Scientist: The target is large ribosomal subunit protein bL28: MSRVCEITGKSPMTGNNVSHSQRHTKRRFLPNLQEKSMFSETLNRMVSLRLSTNAMRTIDKFGGFDAFMLNVKNRNTETFSTAAKRLRKLVIKKSSEEN

The starting antibody Fv is: VH: QVQLQQSGPRLVRPSQTLSLTCAISGDSITSRYVFWSWIRQSPSRGLEWLGRTKVSGRRLDDYAVSVKSRITVNPDTSRNQFTLQLNSVTPEDTALYYCARSQATIEFNPFVLEYWGQGTLVTVSS VL: QSALTQPASVSGSPGQSITISCTGTSSGGIRLDFLSWYQQHPDKAPKVLLYEVSKRPSGVSSRFSGSKSGNTASLTISGLQAEDQADYHCSSVDSDYLIVFGGGTKLTVL

A model of the two together, with the target as the first chain:
Amino acid sequence: MSRVCEITGKSPMTGNNVSHSQRHTKRRFLPNLQEKSMFSETLNRMVSLRLSTNAMRTIDKFGGFDAFMLNVKNRNTETFSTAAKRLRKLVIKKSSEEN
Amino acid sequence: QVQLQQSGPRLVRPSQTLSLTCAISGDSITSRYVFWSWIRQSPSRGLEWLGRTKVSGRRLDDYAVSVKSRITVNPDTSRNQFTLQLNSVTPEDTALYYCARSQATIEFNPFVLEYWGQGTLVTVSS
Amino acid sequence: QSALTQPASVSGSPGQSITISCTGTSSGGIRLDFLSWYQQHPDKAPKVLLYEVSKRPSGVSSRFSGSKSGNTASLTISGLQAEDQADYHCSSVDSDYLIVFGGGTKLTVL
């Protein structure tokens, strides 16, 4: 059972750096994790990862799942889950073969 | 080859809406992994990225914080063009406006503005 | 709040090497791995010279090179030529992946 975002490595409980004096007067600041299915045209299939809202927005800013995996920097993949790292390797490999 | 042709008025009065058009040839506005941006340039602020749209797949619009409350970038897929709409302009919006294209490929990342329009000087004045 | 800082001007003589710096502010969250350099001649749109710090698009002279150290990226022009006289802009993304530009540097060839 994974309790963390497969891209950022963050869990719903890592938001404690919000003010402690307002724990009962403020909304929860923890990111919602959702199982997100995304179509990979490079792999020609659906891929699914547990993602925070922030991770989904970041993927969108790169232009989608395949574009994100191709353009994210190696040092920023240290927080990826094993499944996410494997998917990245597959996308890179398949994209190289098409070119 | 990709070409971006700009059009629109050179003079806009304060409080009105600035509207510019960028027509695309040699590519489709719906091309995958492609973003369509507006940038402006003035002596006091230099180059300033204003916003972008991605049309393919799930639509995504991003806007610079400085103009976010006033800006819209609108694609027109039937005419293969996109527009800048900047509301409530002031003389501080006087600038040379450019449209540009970026694309996520193996070679280029989506933040590289590889193709630019010719520029449109817009003066905001009474 | 993010910003990229460039010197306002630099100068050099033909044949020399010059370097233009681009520094991210400590509060800005600038992602230098995505730093690009653009060259702009008078009355022309900018043209990309380098991207991802040091990668050179096809057709760009090998006299243009890039590097980074800490929060500073550098553009180096070797064998300076008269046609290198132009404005040079750095660009990257902030922590939200929104594009930002530096203030620009005017290069004068003496």

All structures and binding effects here are computed predictions, not laboratory measurements.

Numbering each chain sequentially, with H: for heavy, L: for light and no prefix for the target, what does L:E52Y do?

Colleague: The modelled interface deteriorates. This CDR-L2 glutamate forms a salt bridge with K73, whereas tyrosine hydrogen-bonds to the S37 backbone in a different pose. The charge pair probably helps position the antibody.

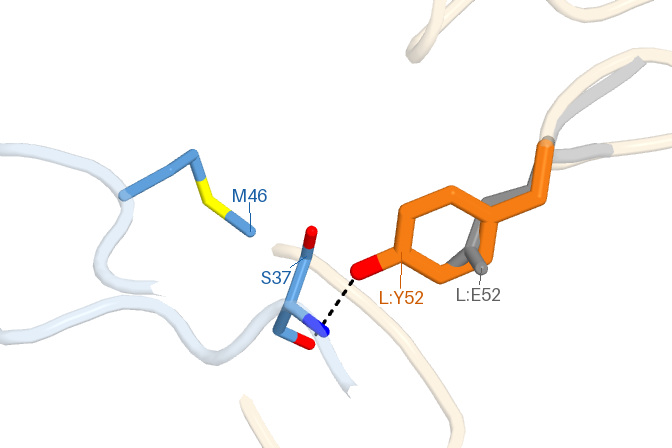
L:E52Y near S37 and M46, with the old binder laid onto the new pose, the old side chain gray, the new orange and target residues blue. Throughout, dashed lines are the polar contacts of just the one model drawn; the text follows the consensus of the predictions, so the two can differ.

Scientist: What about H:R52S in CDR-H2?

Colleague: The modelled interface scores about the same, so arginine stays. Its hydrogen bond to the K61 backbone disappears, serine finds no lasting partner, and the pose changes. The contacts don't explain why this costs so little.

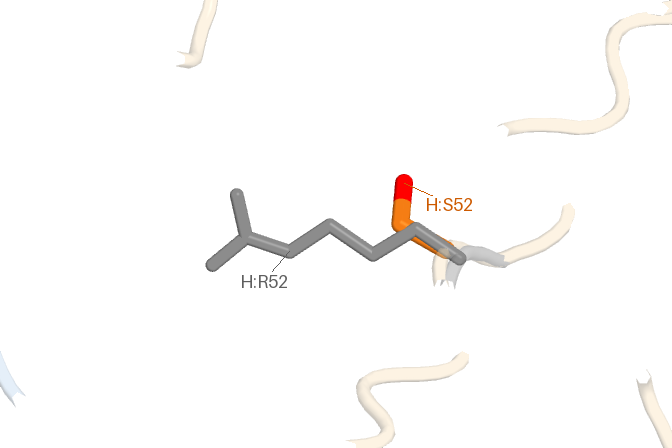
H:R52S, with the old binder superposed on the new pose.

Scientist: And H:K54H, in the same loop?

Colleague: Here the modelled interface deteriorates. Lysine lies against G63, while the histidine variant cannot be placed reliably. A flexible chain may follow the target's backbone better than a ring.

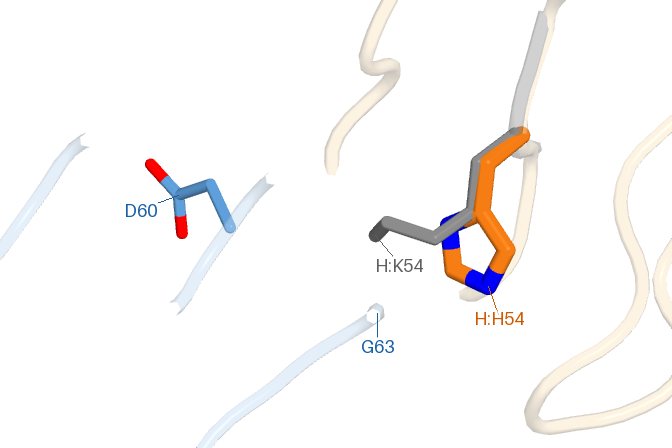
H:K54H laid onto the earlier pose, beside D60 and G63.

Scientist: How does L:Y97R fare in CDR-L3?

Colleague: It makes the modelled interface deteriorate. Tyrosine rests on T58, K61 and F62; with arginine, the pose is uncertain. Replacing an aromatic face with a positive charge beside K61 is a plausible cause.

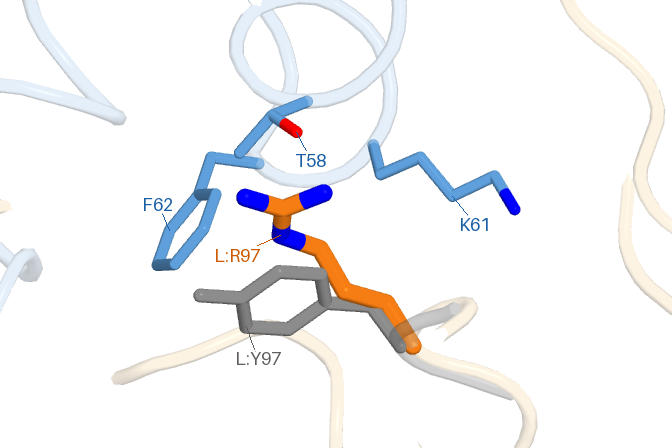
L:Y97R on the earlier pose, with T58, K61 and F62.

Scientist: What happens with H:R58Y in CDR-H2?

Colleague: The modelled interface improves, making this the running best. Arginine's salt bridge with D60 gives way to a hydrogen bond and packing against the same residue, and H:T105 gains a backbone hydrogen bond to N71. Tyrosine may suit this spot by keeping a polar link while adding contact surface.

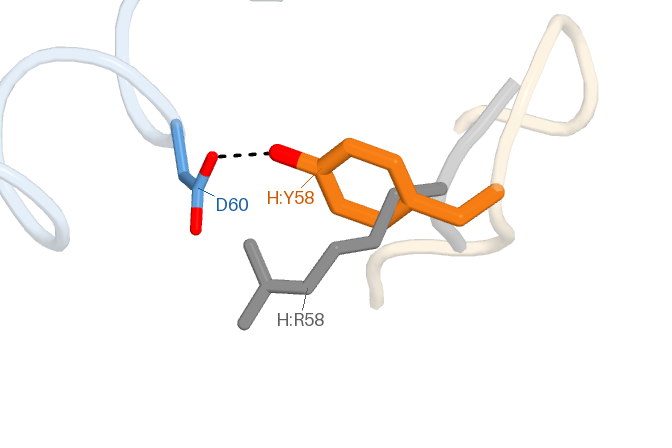
H:R58Y beside D60.

Scientist: And H:F108M in CDR-H3?

Colleague: This substitution improves the modelled interface and is carried forward. The position loses its backbone hydrogen bond to N71 and now only grazes that residue, but H:I106 gains packing on L70. Perhaps the more flexible methionine lets the loop settle into that hydrophobic contact.

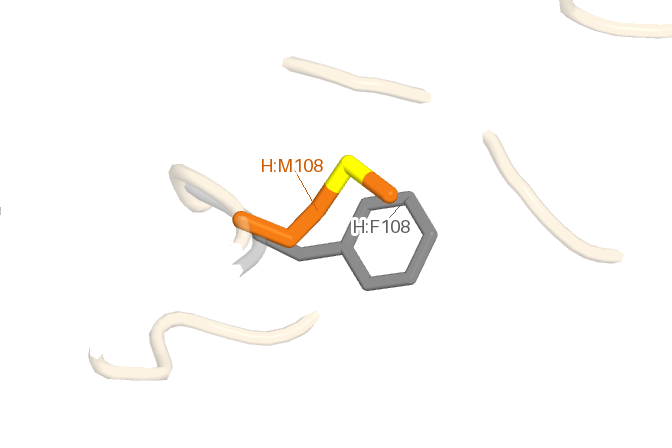
The side chains exchanged in H:F108M.

Scientist: Further along that loop, what does H:F111T do?

Colleague: The modelled interface deteriorates sharply. Phenylalanine sits against K61 and F62, and no dependable pose emerges with threonine. A small polar side chain probably cannot replace the ring's packing.

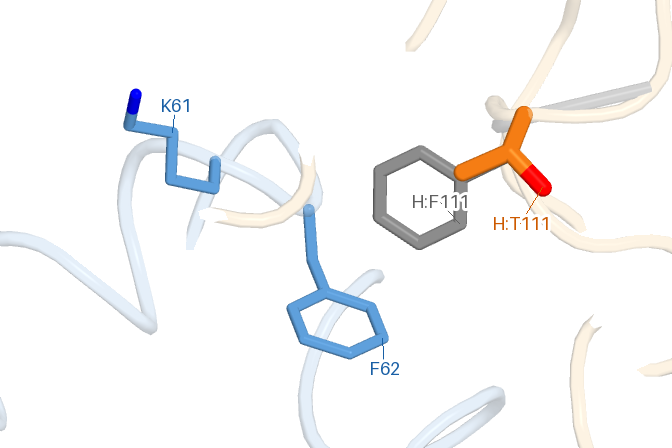
H:F111T on the earlier pose, with K61 and F62.

Scientist: What about H:I106Y, also in CDR-H3?

Colleague: With that variant, the modelled interface deteriorates. Isoleucine touches L70, S95 and S96, while tyrosine retains only S95. The H:T105 backbone bond to N71 and the L:E52 packing on K73 also go, suggesting that the bulkier ring disturbs the surrounding fit.

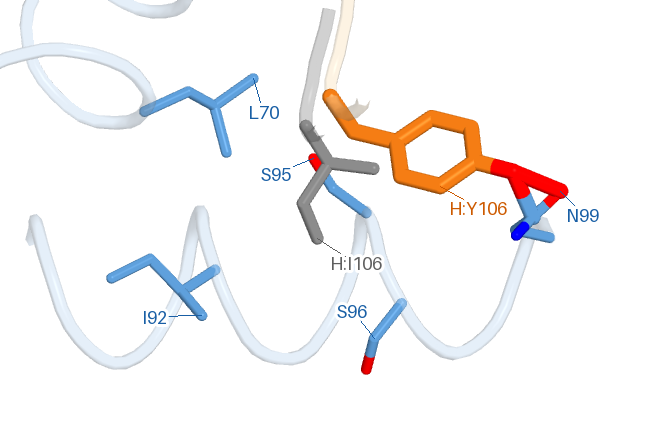
H:I106Y among L70, I92, S95, S96 and N99.

Scientist: And L:D96G in CDR-L3?

Colleague: The modelled interface holds roughly level, and the running best keeps aspartate. A backbone hydrogen bond to K61 dwindles to a glancing contact, so that bond appears dispensable.

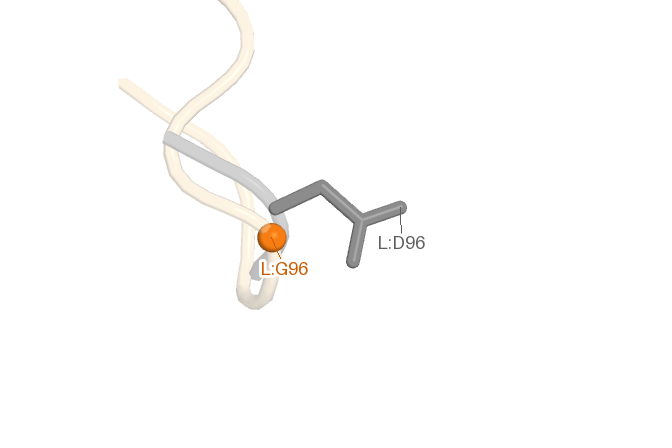
The site of L:D96G.

Scientist: How does H:F35T fare in CDR-H1?

Colleague: There is a large deterioration in the modelled interface. Phenylalanine covers F62 and G63, whereas threonine makes no persistent contact. New hydrogen bonds from H:R32 to the E41 backbone and from H:Y33 to T42 apparently cannot make up for the missing ring.

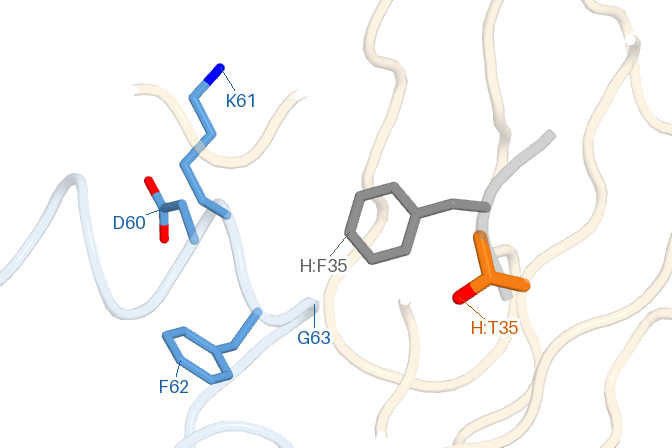
H:F35T with D60, K61, F62 and G63.

Scientist: What does H:F111Y do?

Colleague: The modelled interface deteriorates severely. Phenylalanine's packing on K61 and F62 gives way to an unreliable pose. Tyrosine adds only a hydroxyl, so the site may have little tolerance for extra length or polarity.

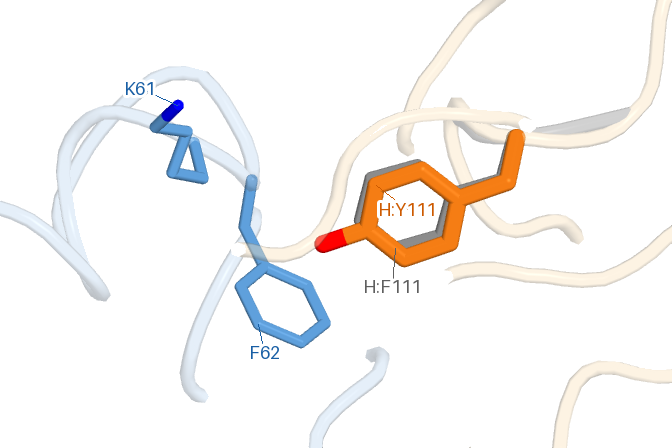
H:F111Y laid onto the earlier pose, beside K61 and F62.

Scientist: And L:Y97K?

Colleague: Lysine makes the modelled interface deteriorate greatly. The ring spanning T58, K61 and F62 is gone, and the antibody has no well-defined placement. As with arginine, lost aromatic packing and repulsion from K61 could both contribute; these variants don't separate them.

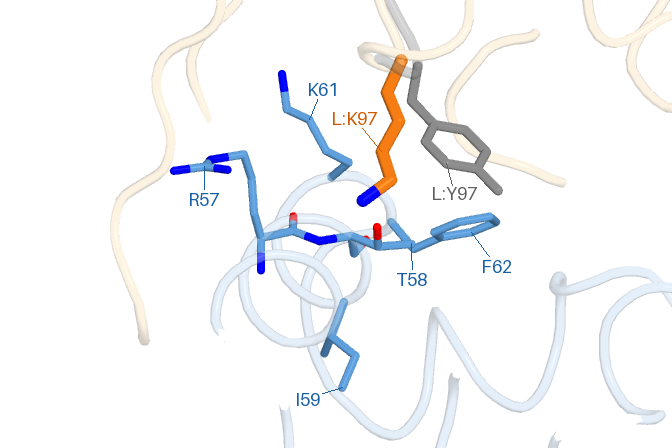
L:Y97K on the earlier pose, with R57, T58, I59, K61 and F62.

Scientist: What comes of H:T105V in CDR-H3?

Colleague: The modelled interface deteriorates markedly. The backbone hydrogen bond to N71 fades to a faint contact, and H:N109 stops packing there too. Valine resembles threonine in shape but lacks its hydroxyl, which may help hold the loop's backbone toward N71.

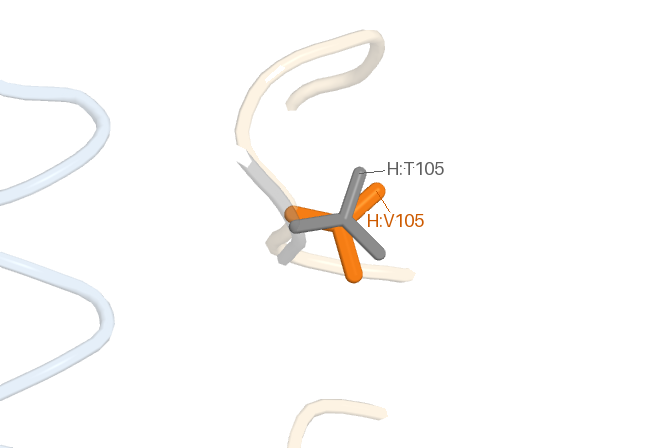
The side chains exchanged in H:T105V.

Scientist: And H:M108Q?

Colleague: The modelled interface deteriorates. Both residues merely brush N71, and H:N109 even gains a backbone hydrogen bond to it, so the contacts leave this result unexplained.

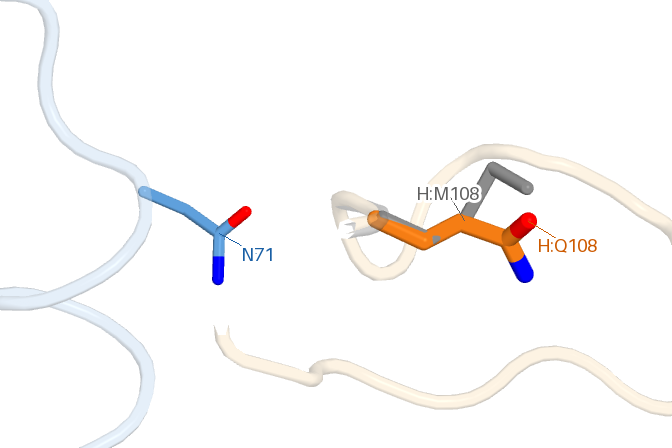
H:M108Q beside N71.

Scientist: What about H:A104V, in the same loop?

Colleague: Valine improves the modelled interface and joins the running best. Alanine touches A67, while valine reaches both A67 and N71, probably filling spare room against that helix. H:R32 and H:Y33 gain hydrogen bonds to T42, and H:R32 forms a salt bridge with E98. These gains seem to outweigh the lost packing of H:I106 on S95, H:N109 on N71 and L:D33 on K73.

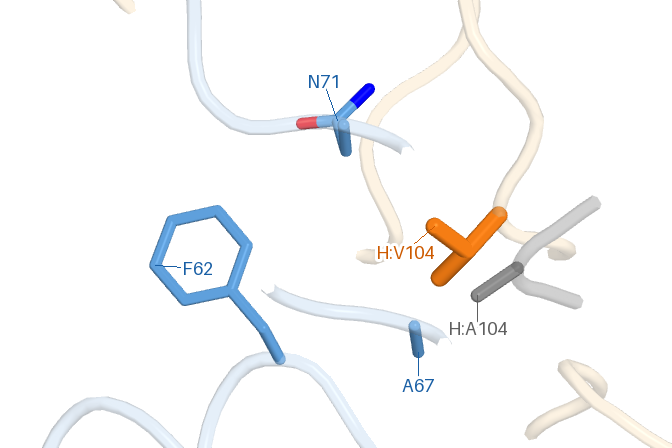
H:A104V with F62, A67 and N71.

Scientist: With H:V104 in place, how does H:F111Y fare?

Colleague: Again the modelled interface deteriorates sharply. This time tyrosine hydrogen-bonds to the K61 backbone in place of phenylalanine's packing on F62, and L:Y97 loses its contact with T58. Even with a polar partner, tyrosine seems a poor exchange for the nonpolar fit.

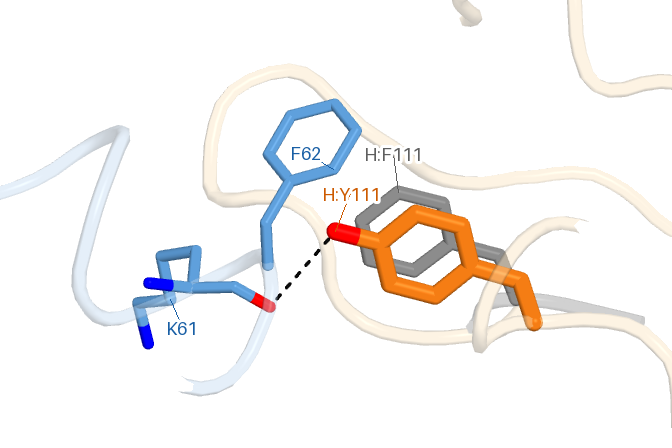
H:F111Y with K61 and F62.

Scientist: What does H:Y33E do in CDR-H1?

Colleague: It causes the modelled interface to deteriorate heavily. Tyrosine hydrogen-bonds to T42 and lies across D66, A67 and L70; glutamate only skims G63 and A67. The pose shifts, H:R32 trades its bonds to T42 and E98 for a salt bridge with E41, and H:L60 leaves G63, although H:I106 regains S95 and L:D33 regains K73. Losing the ring and putting negative charge near D66 are likely causes.

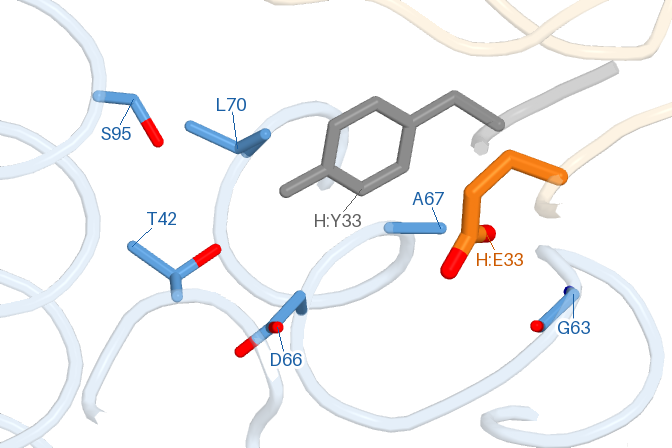
H:Y33E among T42, G63, D66, A67, L70 and S95.

Scientist: And H:M108T?

Colleague: The modelled interface deteriorates, so methionine stays. In the running best it now makes a backbone hydrogen bond to N71, but so does threonine, and that contact cannot account for the difference.

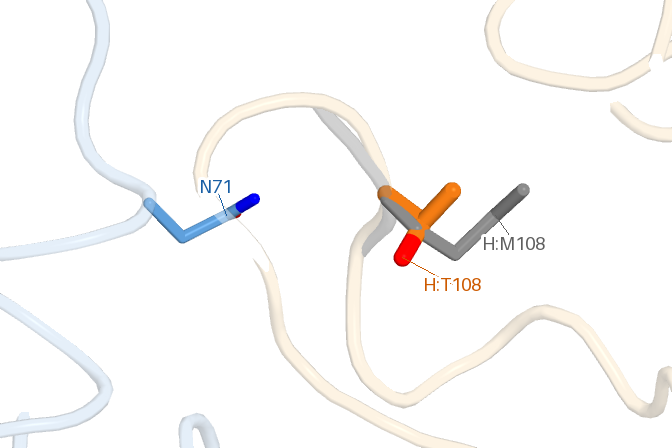
H:M108T beside N71.

Scientist: Which design ranks best overall?

Colleague: The one carrying H:R58Y, H:F108M and H:A104V, whose modelled interface is greatly improved over the start and is predicted with confidence: VH: QVQLQQSGPRLVRPSQTLSLTCAISGDSITSRYVFWSWIRQSPSRGLEWLGRTKVSGYRLDDYAVSVKSRITVNPDTSRNQFTLQLNSVTPEDTALYYCARSQVTIEMNPFVLEYWGQGTLVTVSS VL: QSALTQPASVSGSPGQSITISCTGTSSGGIRLDFLSWYQQHPDKAPKVLLYEVSKRPSGVSSRFSGSKSGNTASLTISGLQAEDQADYHCSSVDSDYLIVFGGGTKLTVL

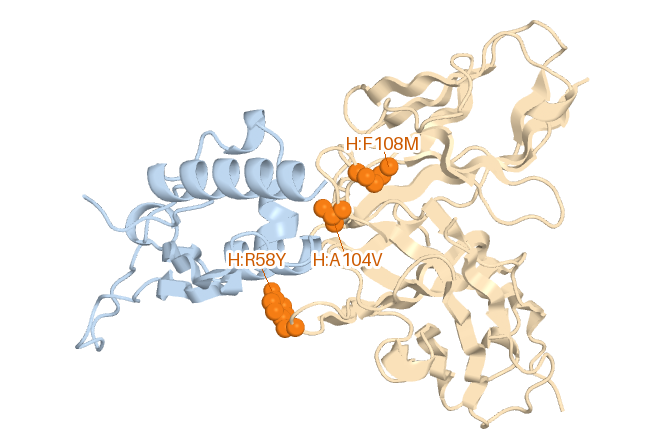
The whole final complex, with the target pale blue, the binder pale orange and the side chains from H:R58Y, H:A104V and H:F108M as orange spheres.

Scientist: What does this target want from a binder?

Colleague: The predictions favor aromatic packing around K61, F62 and G63, supplied by H:F35, H:F111 and L:Y97. Along the helix from D66 to N71, they favor tyrosine at H:33, branched hydrophobic side chains at H:V104 and H:I106, and threonine at H:105, whose backbone bonds to N71. Methionine ranks above phenylalanine, glutamine and threonine at H:108, though the reason is unclear. Nearby, the preferred partners are H:Y58 for D60, H:K54 for G63 and the acidic L:E52 for K73.

The predictions argue against shrinking H:F35 or H:F111 to threonine, adding a hydroxyl to H:F111 or replacing the one on H:T105. They also disfavor a bulky ring at H:106, positive charge at L:97 and negative charge at H:33. Around F62, they favor keeping the nonpolar packing over trading it for new hydrogen bonds.